An asparagine sits on a helix of the target, a DUF1617 family protein, with leucine, valine and glutamate side chains around it. The binder, an antibody Fv, covers this patch mainly with its heavy chain. Every structure and outcome here is computed rather than measured.

Target sequence: MVKMTNKEILEKVNVLGEISLRKLPVKVSYAIGKNISKVERELKHYNKERQKLIEEYCLKEDDGTLKITDGNYDIDPERLEYFNKEINELQEIEVEMNIHKFNIELLNGYEMSPGDLMCIDFMIEE

Starting Fv: VH: QVQLVQSGAEVKKPGASVKVSCKAFGYTFTVYIIHWVRQAPGQGLEWVGWIIPKYDVTRYAQKFQGRVTMTRDTSISTAYMELSRLRSDDTAVYYCARELEFFYFGEVSWGQGTMVTVSS VL: DIQMTQSPSSVSASVGDRVTIACQASQYIYNYLNWYQQRPGKAPQLLIYAASDLQSGVPSRFSGSGSGTDFTLTINSLQPEDFATYYCQQGLYLPLTFGGGTKLEIK

Structure prediction before any mutation:
């Protein structure tokens, strides 16, 4: 089991997506594909809770719909500090995932940047 | 309130370089992709590349490879795009945009655009 | 690179009309397809993501459909504010690519 915050998951997800498109050993590609599914499931839960916060703090139109300007939710300025605090708390929640790991030696001979390795370190065993 | 504020318009001669900044406000800078997209006058949209700010992971469209560098400074929530060896067909409005691509959260926010004019 | 082909390149329509804009990808992209609206002098704005999901605040007269390679944006009961240029964009493979745009003009 690997523990990660929602913030850490958000920070890694797009790098994982890009890496999954590369030509890599089959065991690595399989592990990445499995882990992406697990990450997606956790981020769906995160977004559901985030939408509840938006609905609570966003200004409303006369018909009760959320007020949006230029594609952005208009958070009530008088409550913005509280909204940001709750978003930060949501991002800091730890989740546990059963991560499919692979041996680092399978990456021998493949080009990986330091940023790539930091992103996938949670799925690597030595 | 989410906002992306870009640096001002630039006029450059062919062969020069330009560096456009994009300062982010109102969200956690490291959790979103920053895209750079350009639009030549009267033309469509063209993706230049992206940066993933937390890990400094970049990808560029092939036509810009070797001429574009995307960087960021997470301490001031700012992304940068530098384009070198400018030529007249680089004349365009350059936009930064933030996006959570992977889950389609319906949140894409654009900067106001930076006009870069390359003329002799 | 994935080619995104939009049709038509322009369309003239009247307020109240139903307009359909097509977008075809040169490769299978599942539902990784966005639609943007761009008014003159403005940055693009997201209308639809994941082929069919409306961005918050987008009127229900807009709808998206399709998967795989063939996608459609439909505007029912056209309004004056809908006269703009529309772009599709695939988000699955790098480089990200846009359609050539469809300019919607008032008849």

Binder residues carry H: for the heavy chain or L: for the light chain, while target residues, such as that asparagine, N14, have no prefix. Numbering is sequential along each chain. Each mutant is compared with the parent sequence, the best design up to that point.

In CDR-L3, L:Y93 rests against L21. Is L:Y93R a good or a bad idea for binding?

Result: A good idea, as predicted affinity rises, and L:Y93R joins the parent sequence. The arginine holds no lasting contact with the target in this model, so the contacts do not explain the gain.

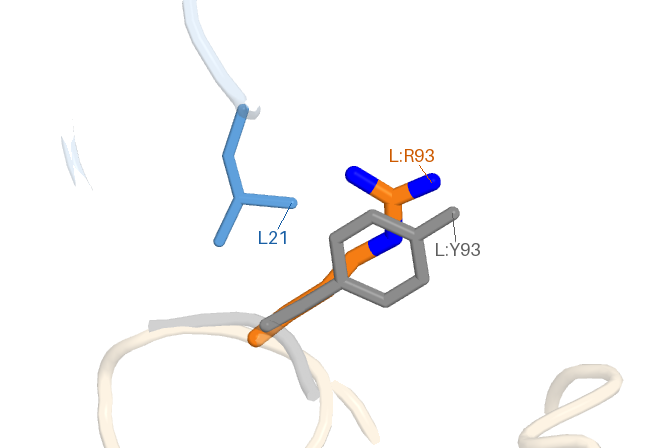
L:Y93R beside L21, with the old side chain in gray, the new one in orange and the target in blue. Each close-up shows one of several predicted models, with close polar atoms joined by dashes; the description keeps to bonds found in a majority of the models.

H:F102 in CDR-H3 only grazes N14. Is the H:F102G mutant a weaker or stronger partner for the target?

Result: Much weaker, the prediction says. Glycine has no stable contact. H:Y104 gains a hydrogen bond to E40 and H:F105 trades L43 for L10 and Y46, while H:L100 loses L10 and H:Q1 loses I75. A flexible glycine may let the loop rearrange.

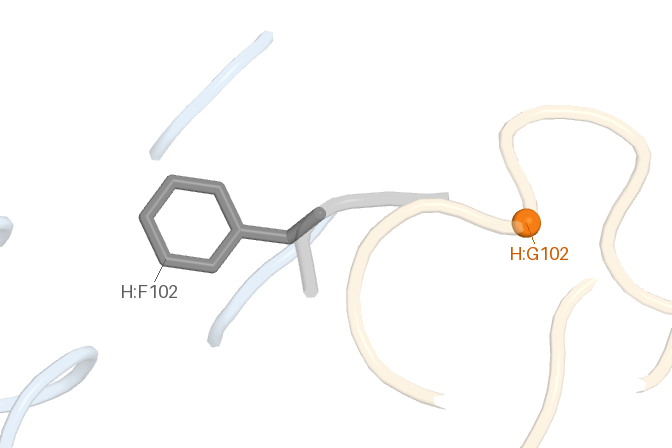
H:F102G, with the old binder laid onto the new pose and no target residue near enough to draw.

H:I33 in CDR-H1 lies against N14. True or false: H:I33Y would outperform the parent sequence in binding.

Result: False, it is predicted to underperform badly. The tyrosine still meets N14, and the model adds a salt bridge from H:R59 to D116 and a hydrogen bond from H:Y104 to E40. Despite these additions, the ring may be too bulky for the space beside N14.

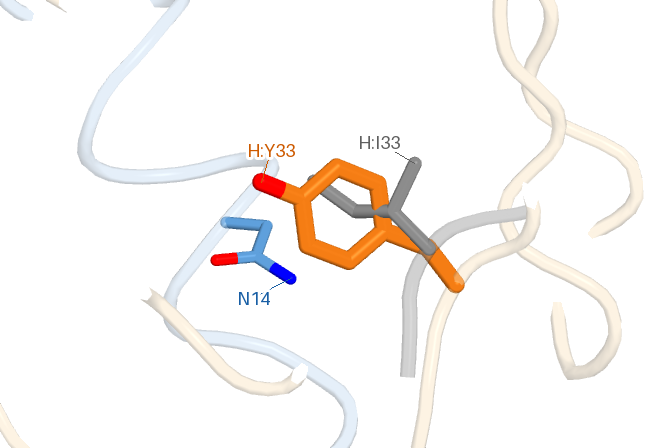
H:I33Y next to target residue N14.

H:E107 in CDR-H3 forms a salt bridge with R50. Would swapping the parent sequence for H:E107Y improve our binder?

Result: No, it is a large predicted setback. The mutant cannot be placed on the target with confidence, so its contacts are unknown. Losing the negative charge opposite R50 is a likely cause.

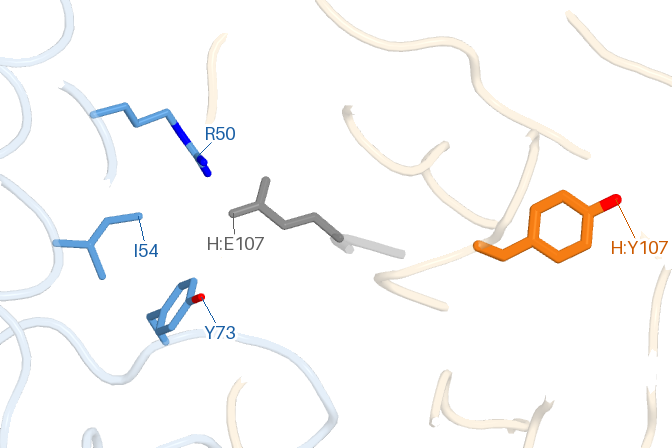
H:E107Y laid onto the earlier design's pose, with R50, I54 and Y73.

H:Y55 in CDR-H2 nestles among E11, K12, G115, M118 and C119, and hydrogen bonds to K12. Is H:Y55L a good or a bad idea?

Result: A bad idea, with a steep drop in predicted binding. No reliable pose emerges. Leucine keeps hydrophobic character, but probably cannot replace the broad ring and polar tip that suit this partly charged, partly nonpolar pocket.

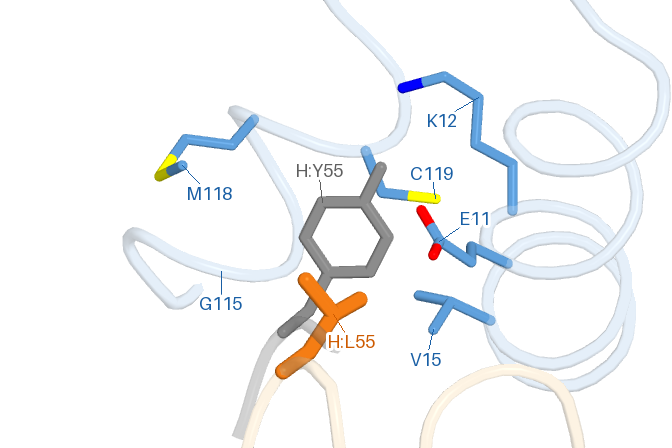
H:Y55L among E11, K12, V15, G115, M118 and C119.

H:Y32 in CDR-H1 makes only glancing contact with R50. Does H:Y32L give a weaker or stronger partner?

Result: Far weaker, as modelled. Leucine finds no consistent partner, and H:V2 comes away from N72. These small changes hardly explain so large a loss, though the tyrosine may help support the neighbouring loops.

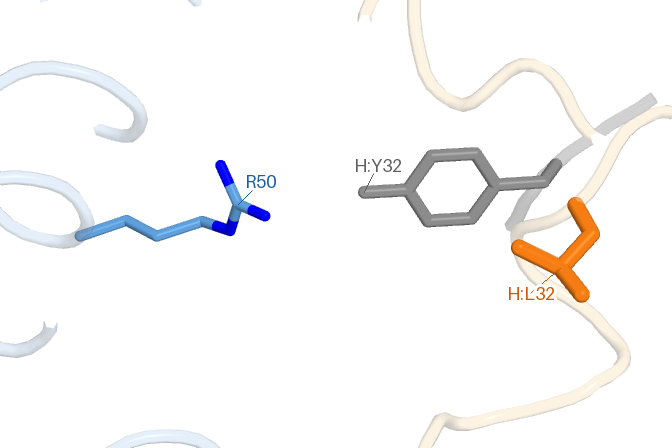
H:Y32L shown with target residue R50.

H:W50 in CDR-H2 leans on E18. True or false: H:W50Y would bind better than the parent sequence.

Result: False, it is expected to fall far short. Tyrosine only brushes E18, and H:V57 loses its packing against V15. The larger tryptophan ring system probably fills this space and helps seat CDR-H2 on the helix.

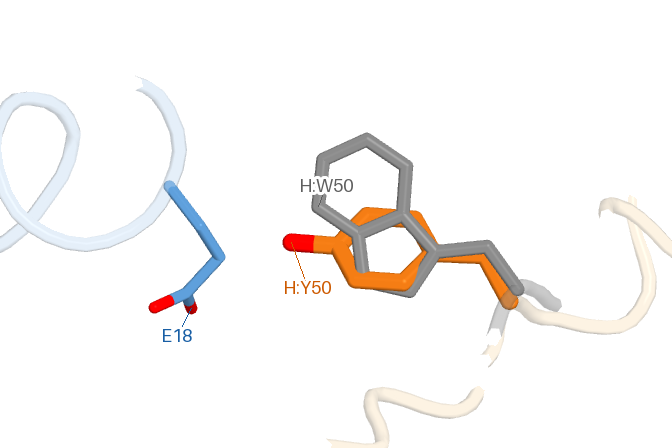
H:W50Y next to target residue E18.

Back at H:Y55, the tyrosine touches E11, G115, M118 and C119 as well as its hydrogen-bond partner K12. Would a switch to H:Y55M improve binding?

Result: No, the computed setback is severe, and the pose is uncertain. Flexible methionine does not rescue what branched leucine loses, suggesting that this pocket needs the ring, the hydroxyl or both.

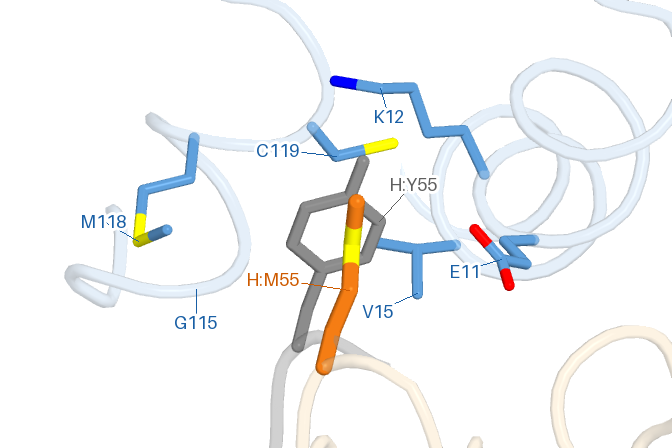
H:Y55M among E11, K12, V15, G115, M118 and C119.

H:R59 in CDR-H2 lies along E18 and forms a salt bridge with it, but also sits near the positive charge of R22. Is H:R59G a good or a bad idea?

Result: A bad idea, since predicted binding drops. Glycine keeps no hold on the target, and L:Q45 loses contact with D70. The attraction to E18 seems to outweigh any repulsion from R22.

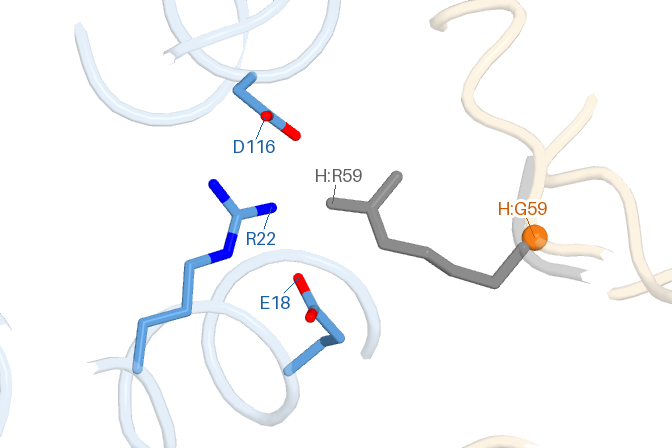
H:R59G with E18, R22 and D116.

The parent sequence still has H:I33 pressed against N14. Is H:I33A a weaker or stronger partner for the target?

Result: Much stronger, by prediction, and H:I33A is carried forward alongside L:Y93R. Alanine only skims N14, but its neighbour H:Y32 now lies against L10 and hydrogen bonds to Y46 and Q91. Gone are the contact of H:V2 with N72 and the hydrogen bonds from H:T28 to Q91 and H:T30 to E11. Given how tyrosine fares here, a small side chain probably gives the loops room to settle around N14.

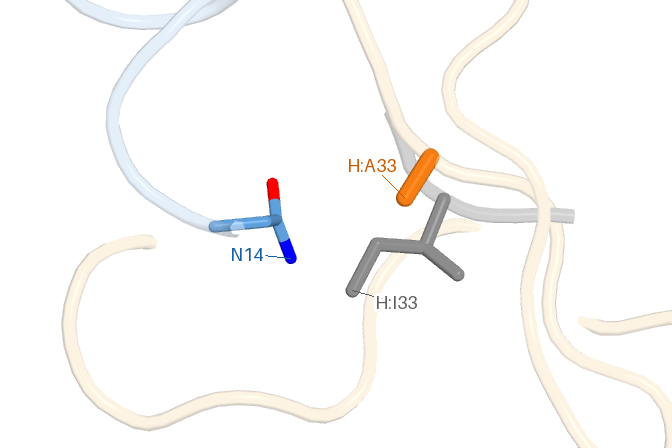
H:I33A next to target residue N14.

In the new parent sequence, H:F103 in CDR-H3 sits against V13, I36 and E40. True or false: H:F103R would be the better binder.

Result: False, its predicted binding is far poorer, and the model settles on no dependable pose. Arginine could in principle pair with E40, but V13 and I36 form a nonpolar surface that probably suits a phenyl ring much better than a charge.

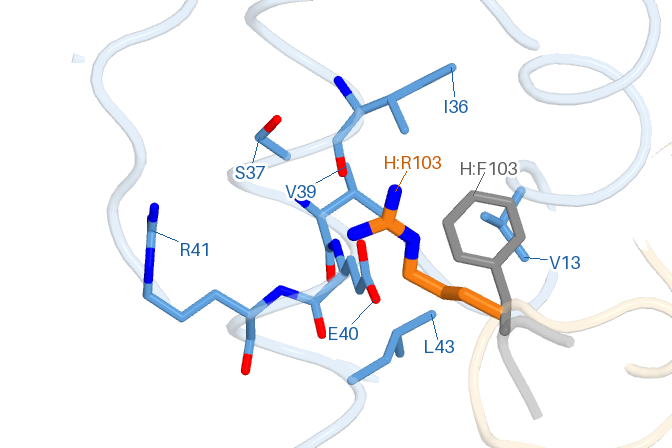
H:F103R laid onto the earlier design's pose, with target residues including V13, I36 and E40.

H:E107 now packs against R50 as well as forming a salt bridge with it. Would adopting H:E107D improve our binder?

Result: No, it is predicted to be a lateral change, and the parent sequence keeps glutamate. Aspartate preserves both the packing and the salt bridge, so charge appears to matter more here than side-chain length.

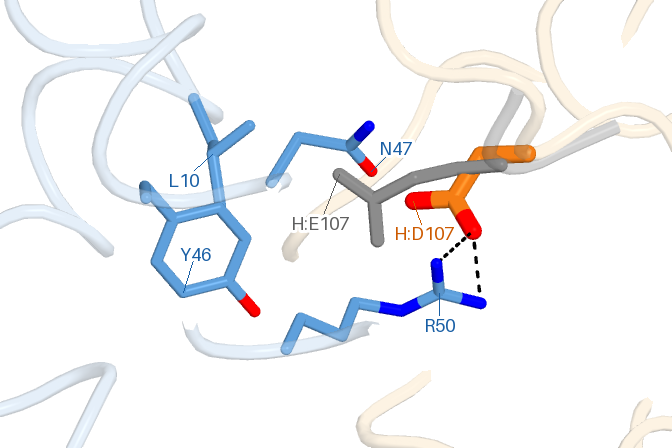
H:E107D with L10, Y46, N47 and R50.

H:Y104 in CDR-H3 covers L10, V13 and N14, hydrogen bonding to N14 and to the backbone of L10. Is H:Y104T a good or a bad idea?

Result: A bad idea, as computed binding falls sharply. Threonine makes no persistent contact, and L:S56 loses a hydrogen bond to Q51. Although it also has a hydroxyl, threonine is probably too short to reach the helix.

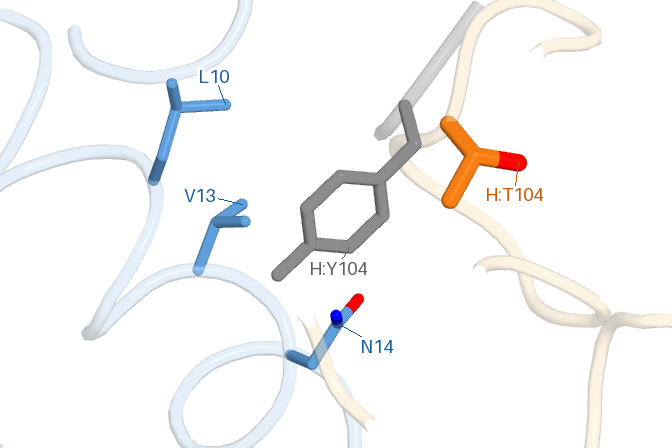
H:Y104T with L10, V13 and N14.

H:T30 in CDR-H1 now scarcely reaches E11. Does H:T30Y make a weaker or stronger partner?

Result: Far weaker, it appears from the prediction. There is no trustworthy pose from which to read a cause. One possibility is that a large ring disturbs how CDR-H1 sits against the helix.

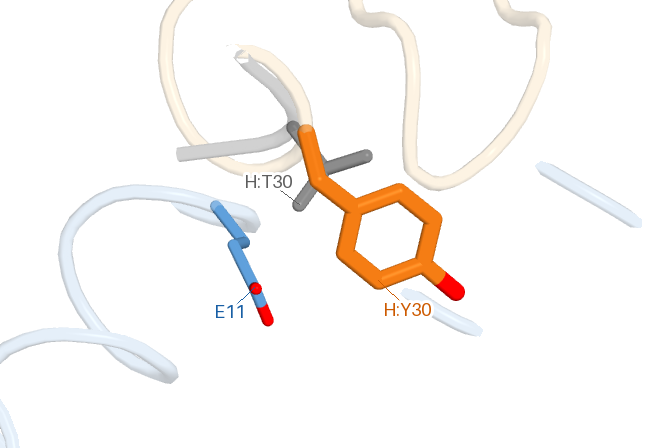
H:T30Y laid onto the earlier design's pose, with E11.

H:F102 now rests on E40. True or false: H:F102L would outperform the parent sequence.

Result: False, the two roughly tie in predicted binding, and phenylalanine stays. Leucine has no regular contact with the target, so the packing on E40 seems dispensable. Set beside the glycine mutant, made in an earlier parent sequence, this suggests that a sizeable side chain here mainly maintains the loop's shape.

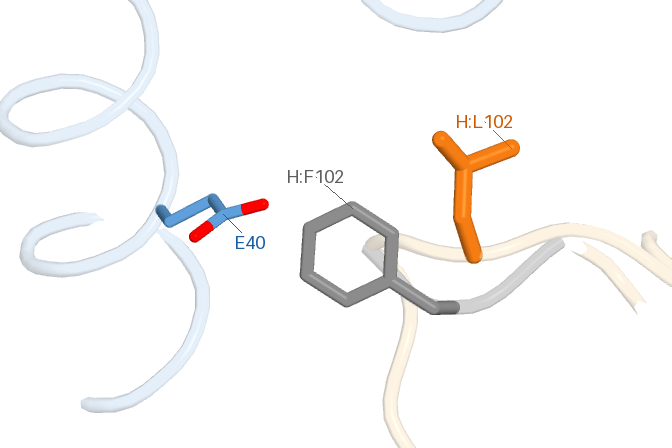
H:F102L shown with target residue E40.

H:E107 still lies against R50, paired with its charge. Would replacing the parent sequence with H:E107K be an improvement?

Result: No, it is a major setback for predicted binding. Lysine finds no firm partner. H:Y32 loses its hydrogen bonds to Y46 and Q91, and H:I52 leaves N14. New contacts of H:Q1 with D74, H:T30 with E11 and H:W50 with E18 do not compensate. Repulsion from R50 is the likely reason, and the tyrosine and aspartate mutants also point to a need for negative charge.

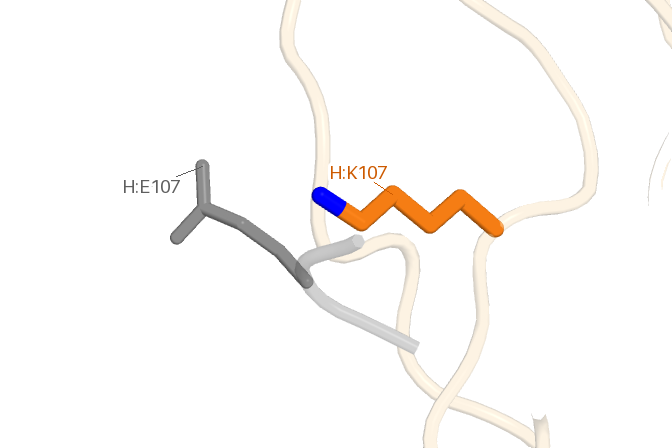
H:E107K, with the old binder laid onto the new pose and no target residue near enough to draw.

The best design overall carries the substitutions L:Y93R and H:I33A. It is predicted to bind far better than the starting Fv, and its interface is modelled with confidence.

Final Fv: VH: QVQLVQSGAEVKKPGASVKVSCKAFGYTFTVYAIHWVRQAPGQGLEWVGWIIPKYDVTRYAQKFQGRVTMTRDTSISTAYMELSRLRSDDTAVYYCARELEFFYFGEVSWGQGTMVTVSS VL: DIQMTQSPSSVSASVGDRVTIACQASQYIYNYLNWYQQRPGKAPQLLIYAASDLQSGVPSRFSGSGSGTDFTLTINSLQPEDFATYYCQQGLRLPLTFGGGTKLEIK

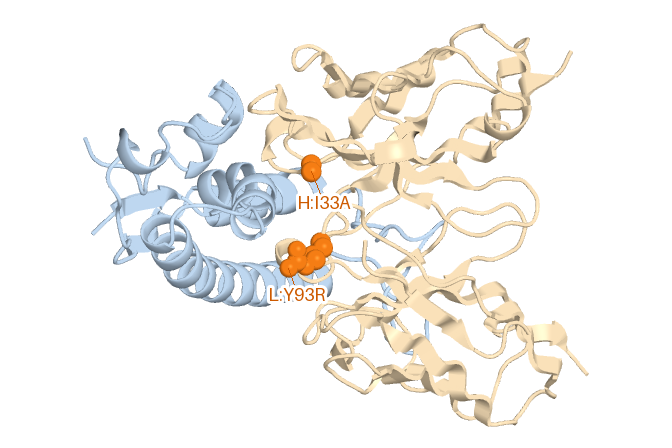
The whole final complex, with the target in pale blue, the binder in pale orange and the side chains changed by L:Y93R and H:I33A as orange spheres.

The predictions favor a binder that lays aromatic side chains around the N14 helix: tyrosine at H:55 by E11 and K12, tyrosine at H:104 over L10 and N14, phenylalanine at H:103 against V13 and I36, and tryptophan at H:50. They favor a small residue at H:33, with tyrosine beside it at H:32 to reach Y46 and Q91. Charges are best matched, with glutamate or aspartate at H:107 facing R50 and arginine at H:59 facing E18 and, in the final model, D116. Arginine is preferred to tyrosine at L:93, where it ends up against L21, although the reason is unclear.

H:102 accepts either phenylalanine or leucine. The changes to avoid, according to the predictions, are glycine at H:102 or H:59, a bulky ring at H:30 or H:33, a charge on the nonpolar patch under H:103, loss of the acid opposite R50, and smaller replacements for the aromatic residues that carry the interface.